# Designing a minibinder against a DUF192 domain-containing protein

The target is a DUF192 domain-containing protein from Eubacteriales.

Target sequence: MDTADGGEYMILVNKSTGSVIADQVEVAESFARRLRGLMGRGSFPEGSALVLEPCRQVHTFFMRFPIDVIFVNGRGAVLHVMTDVPPRRISPYVRGAQKVVELPAGTLIATDLGKDHILQLIEREG

Starting binder: NEEDEEEARLAIRFMPYFLAEFREYVEEKVEDGEITEEDVRDFARMMATAADEFAFALYLLIKSNQ

Here is the predicted structure of the unmutated complex.
């Protein structure tokens, strides 16, 4: 019996810089998973990411911690970045976005992420 | 499949709580006088997306109960 988590062995990489952004990536493709997001979780450990696809807008209702958020287009190009987004917020609707990446708050300060950088999901070598 | 059905049930159960929280958020923005035209568009888009996903969850459950 399978979970909706399709990305257990996936790594999120900034292809433009070669940096690894996250190495414990979950992908939320089902409608229910995208609506739920990170609601109700007690923590979101360093190295984690949740990728919502398709997605152009997110919310942080019922969250217990802040997050960093990246909006990317279909090629993985960064369109918009939000850092330290507190609970109980609704993001802008980002035209052109195809995926949204949610990360622990503080992740993007520790990485060299810039507008137009290309992000990629890569399978971890087993 | 069964995991899609279970997630659909969870989404349906969570929707009233999401709507209540969303309503309170909007009311606070209105009371504070901080609502912009862009905020209204963002709110409307969020509601439209949630409604579409809720409807799809219902379709999944209806088909699975035949």

All structures here are computed, and every gain, loss or lack of change is a prediction rather than a measurement.

## E21→Q/F56→I

The starting binder is our baseline. Its E21, on helix 1, lies against target F61 and F62 and forms a salt bridge with R88, while F56, on helix 2, makes no stable target contact. Predicted binding is essentially unchanged, so the baseline stays. Q21 keeps both aromatic contacts without the salt bridge, I56 stays off the interface, and binder F22 loses target I90. That salt bridge seems dispensable here.

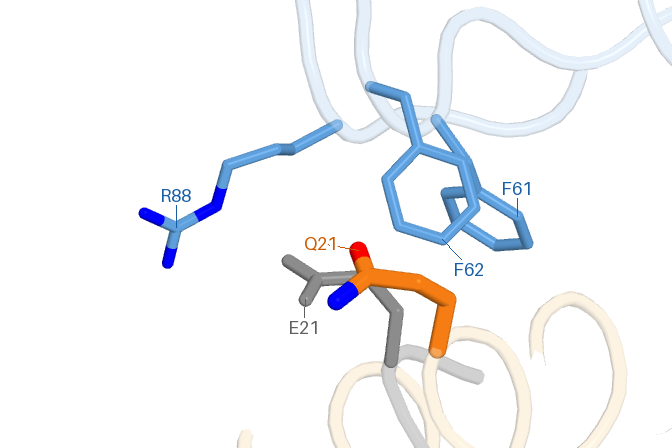
E21→Q beside target F61, F62 and R88, with the old side chain gray, the new one orange and target residues blue. In every panel, a dashed line is a polar contact in that particular model; the text counts only contacts that most of the models share.

## Y17→F/E24→R/Y25→F

On helix 1, Y17 touches target F62, E24 grazes R88, and Y25 rests against F61, R88, R89 and I90. The variant ranks lower and has no reliable docked structure. An arginine near target R88 could be repelled, or the Y25 hydroxyl could matter, but this variant cannot separate the causes.

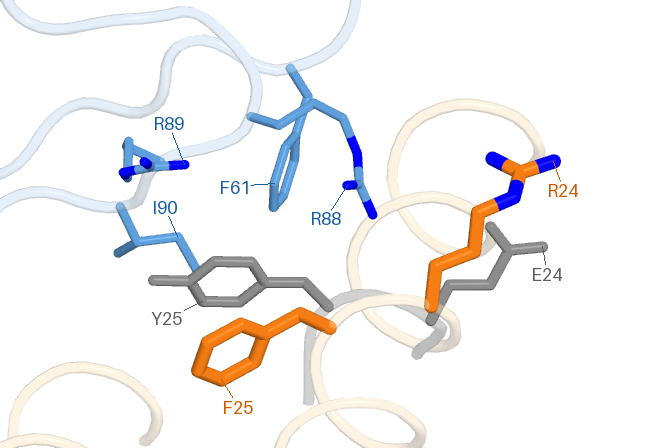
Y25→F and E24→R laid onto the baseline pose, near target F61, R88, R89 and I90.

## Y17→F

Here only the hydroxyl of binder Y17, the neighbor of target F62, is removed. The variant ranks level with the baseline. F17 only brushes F62, while binder M15 and F18 pick up target F31 and L35, respectively. The preceding loss therefore more likely involves position 24 or 25.

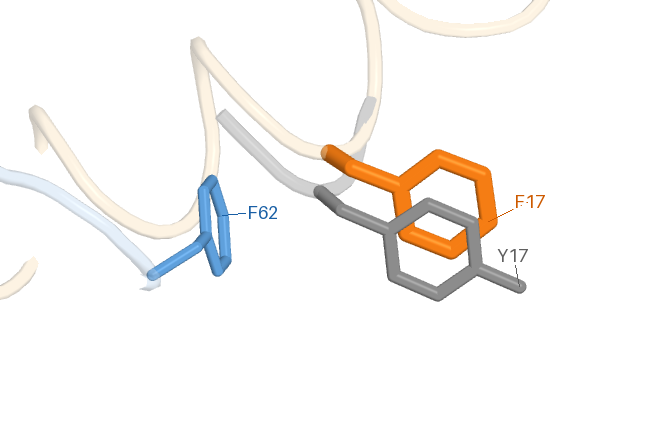
Y17→F next to target F62.

## F18→Y/E53→Q

Binder F18 sits against target H59 and F61. E53, on helix 2, touches target F31 and pairs with R34. Predicted binding is reduced, and the binder cannot be placed with confidence. Burying a hydroxyl at 18 and giving up the charge pair at 53 are both plausible costs.

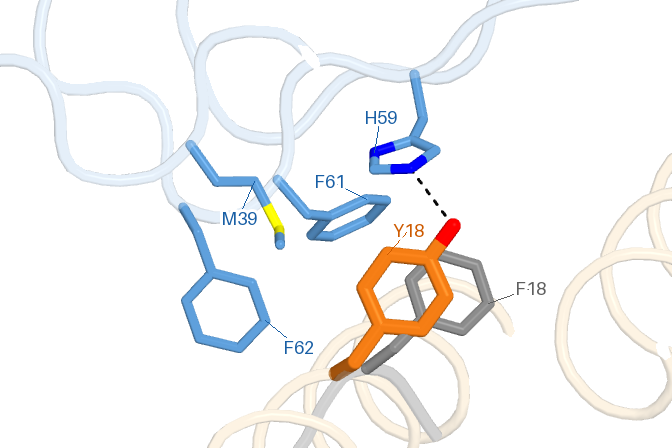
F18→Y among target M39, H59, F61 and F62.

## E3→R/E21→F

Binder E3 makes only glancing contact with target T3, whereas E21 meets F61, F62 and R88. The modelled interaction gets weaker, leaving no trustworthy pose. Since the variant with Q21 managed without the salt bridge, I would suspect the bulk of phenylalanine, though the charge reversal at 3 may contribute.

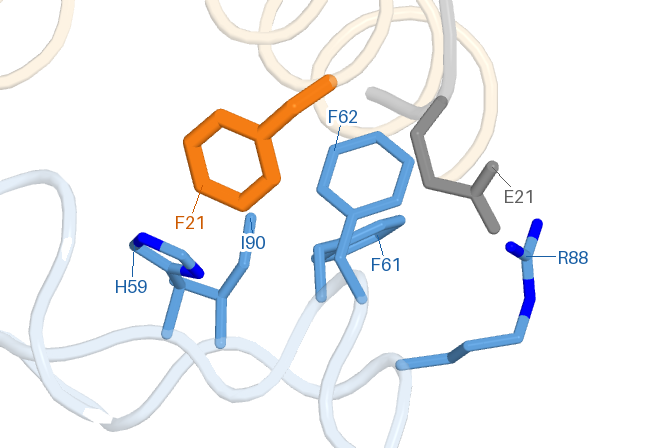
E21→F with target H59, F61, F62, R88 and I90.

## R45→V

R45, on binder helix 2, leans on target Y93 and lies close to the like-charged R95. Predicted binding is unchanged. V45 retains Y93 without the charge clash, and the binder's M15 and F18 again reach target F31 and L35. A short side chain appears sufficient, and the repulsion was probably minor.

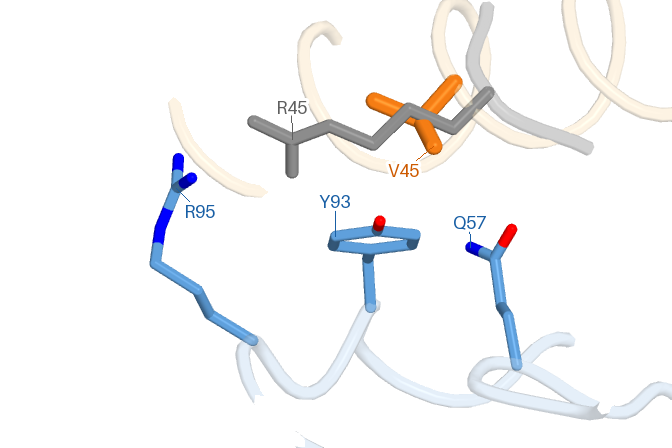
R45→V near target Q57, Y93 and R95.

## Y17→Q

This mutation replaces the binder ring that touches target F62 with a flexible amide. The ranking hardly moves. Q17 still contacts F62, and the same extra contacts from binder M15 and F18 appear. With tyrosine, phenylalanine and glutamine all comparable, position 17 seems not to need a ring.

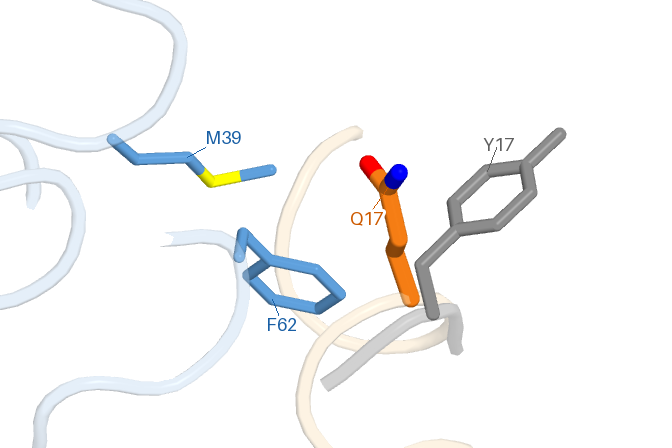
Y17→Q beside target M39 and F62.

## E7→Y/F18→V/F56→L

Binder E7 hydrogen-bonds to target S30 and touches A32, F18 meets H59 and F61, and F56 has no lasting target partner. Together the mutations are predicted to impair binding, and no dependable complex emerges. Tyrosine may fit poorly at the S30 site, and valine may leave a gap where the F18 ring was.

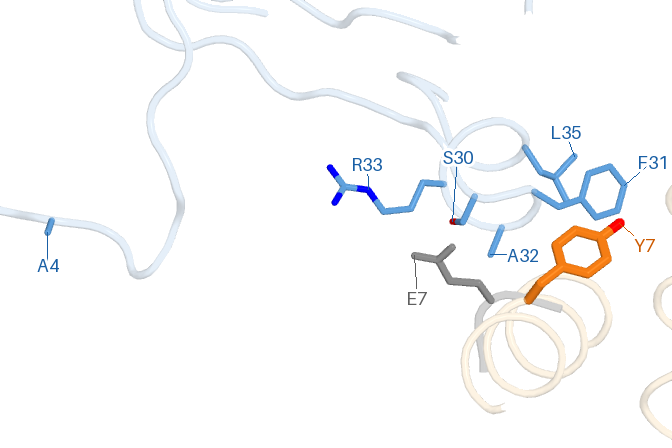
E7→Y with target A4, S30, F31, A32, R33 and L35.

## D42→N

D42, on binder helix 2, hydrogen-bonds through its backbone to target Q57, touches P92 and bonds to the backbone of Y93. Predicted binding stays about the same. N42 preserves these interactions, and binder M15 and F18 once more gain target F31 and L35. On this baseline an amide can apparently stand in for the carboxylate.

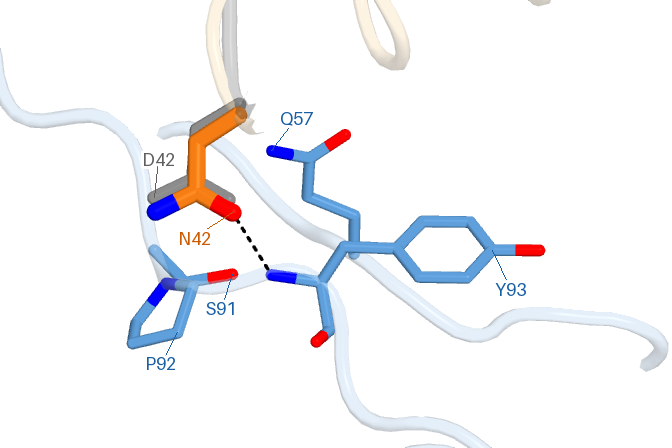
D42→N alongside target Q57, S91, P92 and Y93.

## F14→L

F14, on binder helix 1, has no consistent contact with the target. With leucine there, predicted binding is stronger, and the variant becomes the baseline. L14 reaches target R36, while binder E7 settles against S30, L10 against A32 and M15 against F31. The smaller hydrophobic side chain probably lets helix 1 sit closer to the target's helix.

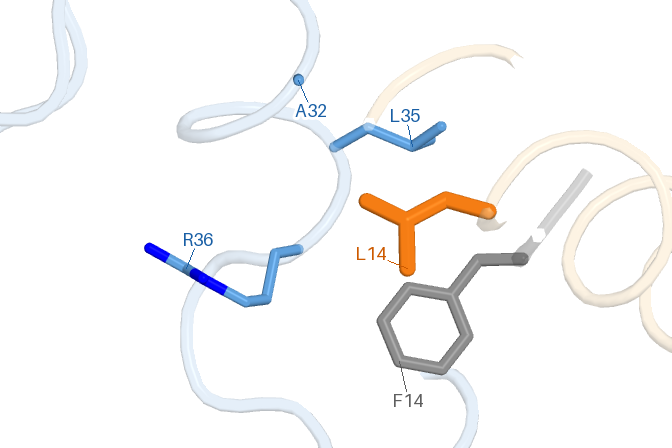
F14→L near target A32, L35 and R36.

## F22→D/E53→R

Binder F22 lies against target F61, and E53 touches F31 while pairing with R34. The variant ranks far lower, with no credible binding pose. Both mutations look costly: one puts a carboxylate against an aromatic surface, and the other turns a salt bridge into a likely repulsion.

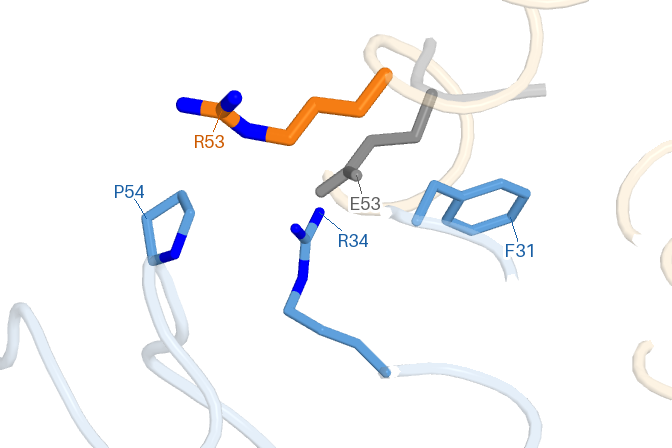
E53→R overlaid on the baseline pose, with target F31, R34 and P54.

## A11→G

The methyl group of binder A11, on helix 1, touches target F31. Removing it makes predicted binding much weaker, and the binder's placement becomes uncertain. Glycine gives up a hydrophobic contact and tends to loosen helices, and on this baseline there is apparently nothing to compensate.

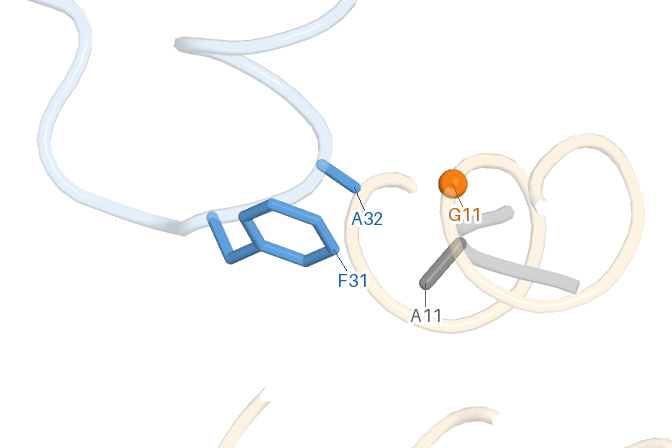
A11→G superimposed on the baseline pose, beside target F31 and A32.

## F43→I

F43, on binder helix 2, contacts target I90. Swapping it for isoleucine leaves predicted binding about where it was, and the baseline is retained. I43 has no persistent target contact, binder E7 loses target A32, and binder R45 is no longer near target R95. The contact from 43 to I90 seems to contribute little.

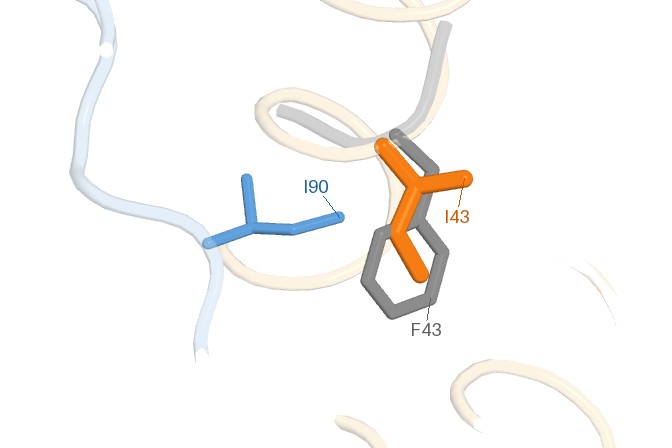
F43→I next to target I90.

## E7→D/A11→G

Binder E7 touches target S30 and A32, hydrogen-bonding to S30 and the A32 backbone, and A11 meets F31 a helical turn away. Predicted binding is greatly improved, and both mutations join L14 in the baseline.

D7 keeps the glutamate's interactions and adds a hydrogen bond to the F31 backbone, while G11 only skims F31, A32 and L35. Binder A57 gains target F31 and E21 lies closer against R88, although L14 loses R36 and M46 loses V58 and H59.

The shorter aspartate probably caps the exposed backbone NH groups at the start of the target helix, and glycine may make room for that approach. D7 turns a harmful glycine mutation into part of a large predicted gain, but without a D7-only variant we cannot tell whether G11 helps.

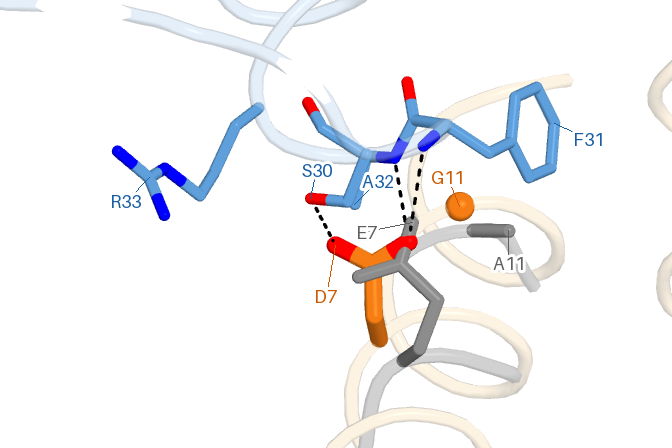
E7→D and A11→G with target S30, F31, A32 and R33.

## D42→N

The mutation is now made on the baseline carrying D7, G11 and L14, where binder D42 still engages target Q57, P92 and the Y93 backbone. This time the modelled interaction gets much weaker. N42 touches Y93 but loses the hydrogen bonds and the P92 contact, and binder E21 loosens against target R88. Perhaps the adjusted fit depends more on the carboxylate, though the contacts do not show why the two baselines differ.

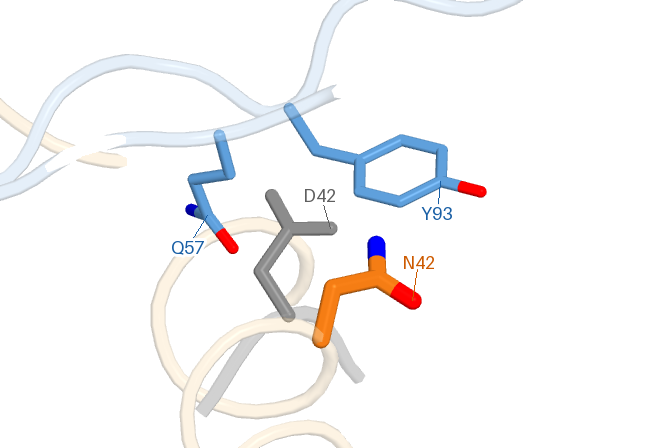
D42→N near target Q57 and Y93, with the baseline binder laid onto the new pose.

## L10→D/Y25→E/E53→K

Binder L10 touches target A32, Y25 covers F61, R89 and I90, and E53 meets F31 and R34. Predicted binding is sharply reduced, with no convincing docked arrangement. Acids replace side chains that made largely nonpolar contacts, and lysine would face the positive R34. Any of these could be responsible.

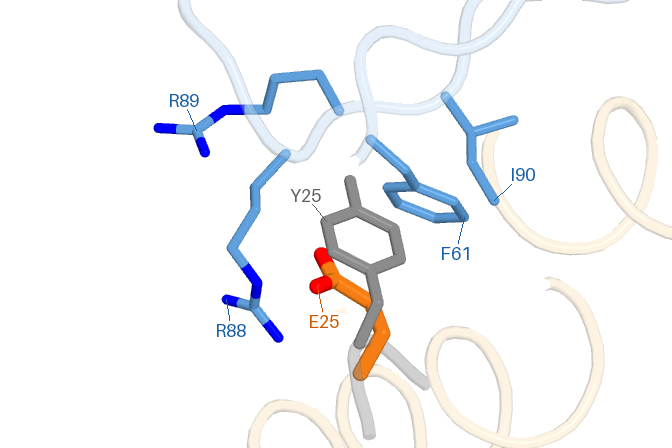
Y25→E placed on the baseline pose, among target F61, R88, R89 and I90.

## F22→L/R23→A/R45→N

Binder F22 contacts target F61 and I90, R23 has no regular target partner, and R45 rests on Y93. The variant ranks higher, and all these mutations are carried into the baseline. L22 keeps F61 but not I90, A23 stays off the interface, and N45 keeps Y93. No new contact explains the gain. Removing arginines may suit this arginine-rich target surface, but no single mutation can be credited.

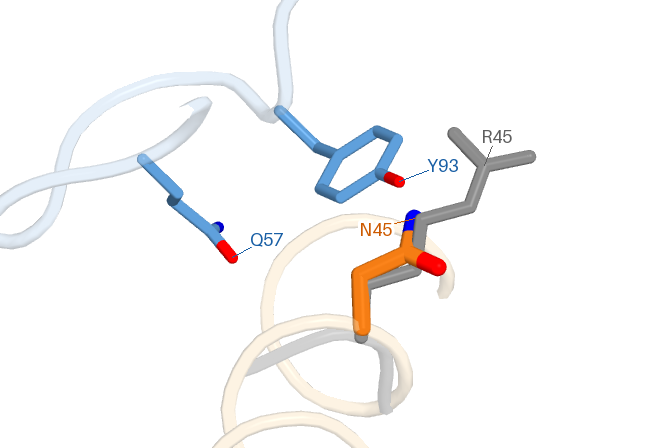
R45→N beside target Q57 and Y93.

## L14→A/F18→K

Binder L14 now lightly touches target A32, L35 and R36, while F18 sits against L35, H59 and F61. These mutations are predicted to impair binding severely, and the model finds no secure pose. Lysine would bring a charge into a mostly hydrophobic site, and alanine may leave a hollow next to it.

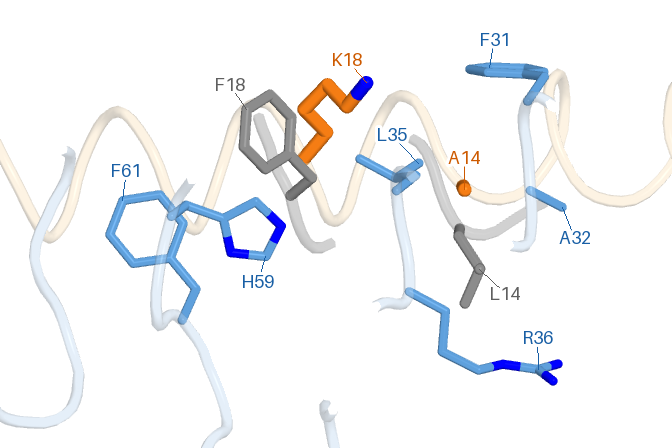
F18→K and L14→A mapped onto the baseline pose, with target F31, A32, L35, R36, H59 and F61.

## F43→E

In the current baseline, binder F43 is only marginally in contact with target I90. The variant ranks lower and is not kept, even though E43 makes fuller contact with I90. Since isoleucine was tolerated earlier, the likely problem is a charge in nonpolar surroundings.

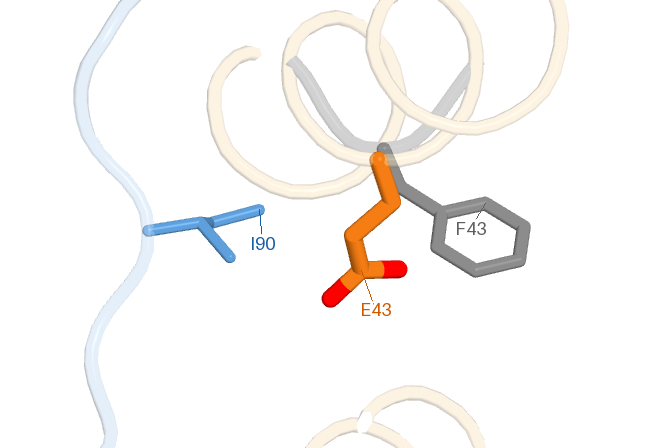
F43→E beside target I90.

## The resulting design

The best design carries E7→D/A11→G/F14→L/F22→L/R23→A/R45→N. It ranks far higher than the starting binder, and its interface is confidently predicted.

Final binder: NEEDEEDARLGIRLMPYFLAELAEYVEEKVEDGEITEEDVRDFANMMATAADEFAFALYLLIKSNQ

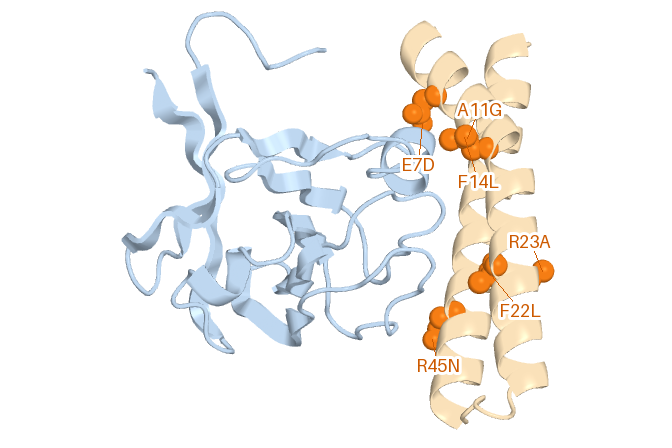
The final complex, with the target pale blue, the binder pale orange and side chains that differ from the start as orange spheres.

## What this target wants from a binder

At target S30, F31 and A32, the predictions favor a short hydrogen-bond acceptor: aspartate at binder position 7, paired with G11. Glycine is disfavored while position 7 is still glutamate. Leucine is preferred to phenylalanine at 14, and binder L10, M15 and A57 supply nonpolar contacts around target F31 and A32.

Around target L35, H59, F61 and I90, the predictions favor hydrophobic and aromatic side chains, supplied by binder F18, L22, Y25 and M46. Every variant that changed F18 or Y25 ranked lower, though always with other mutations present.

Binder acids complete the modelled interface: D42 at the target Y93 backbone, E53 at R34, and E21 and E28 at R88. D42 is worth keeping, since asparagine was tolerated on the starting binder but very costly later. E53 also looks worth keeping, on evidence from combined mutations, while the charge at 21 seems optional. Positions 17 and 45 accept varied side chains.

The predictions argue against charges at the binder's nonpolar positions 10, 18, 22, 25 and 43, and against positive residues facing target R34 or R88, although only the effect at 43 was isolated. They also caution that a mutation's effect on one baseline may not carry over to the next.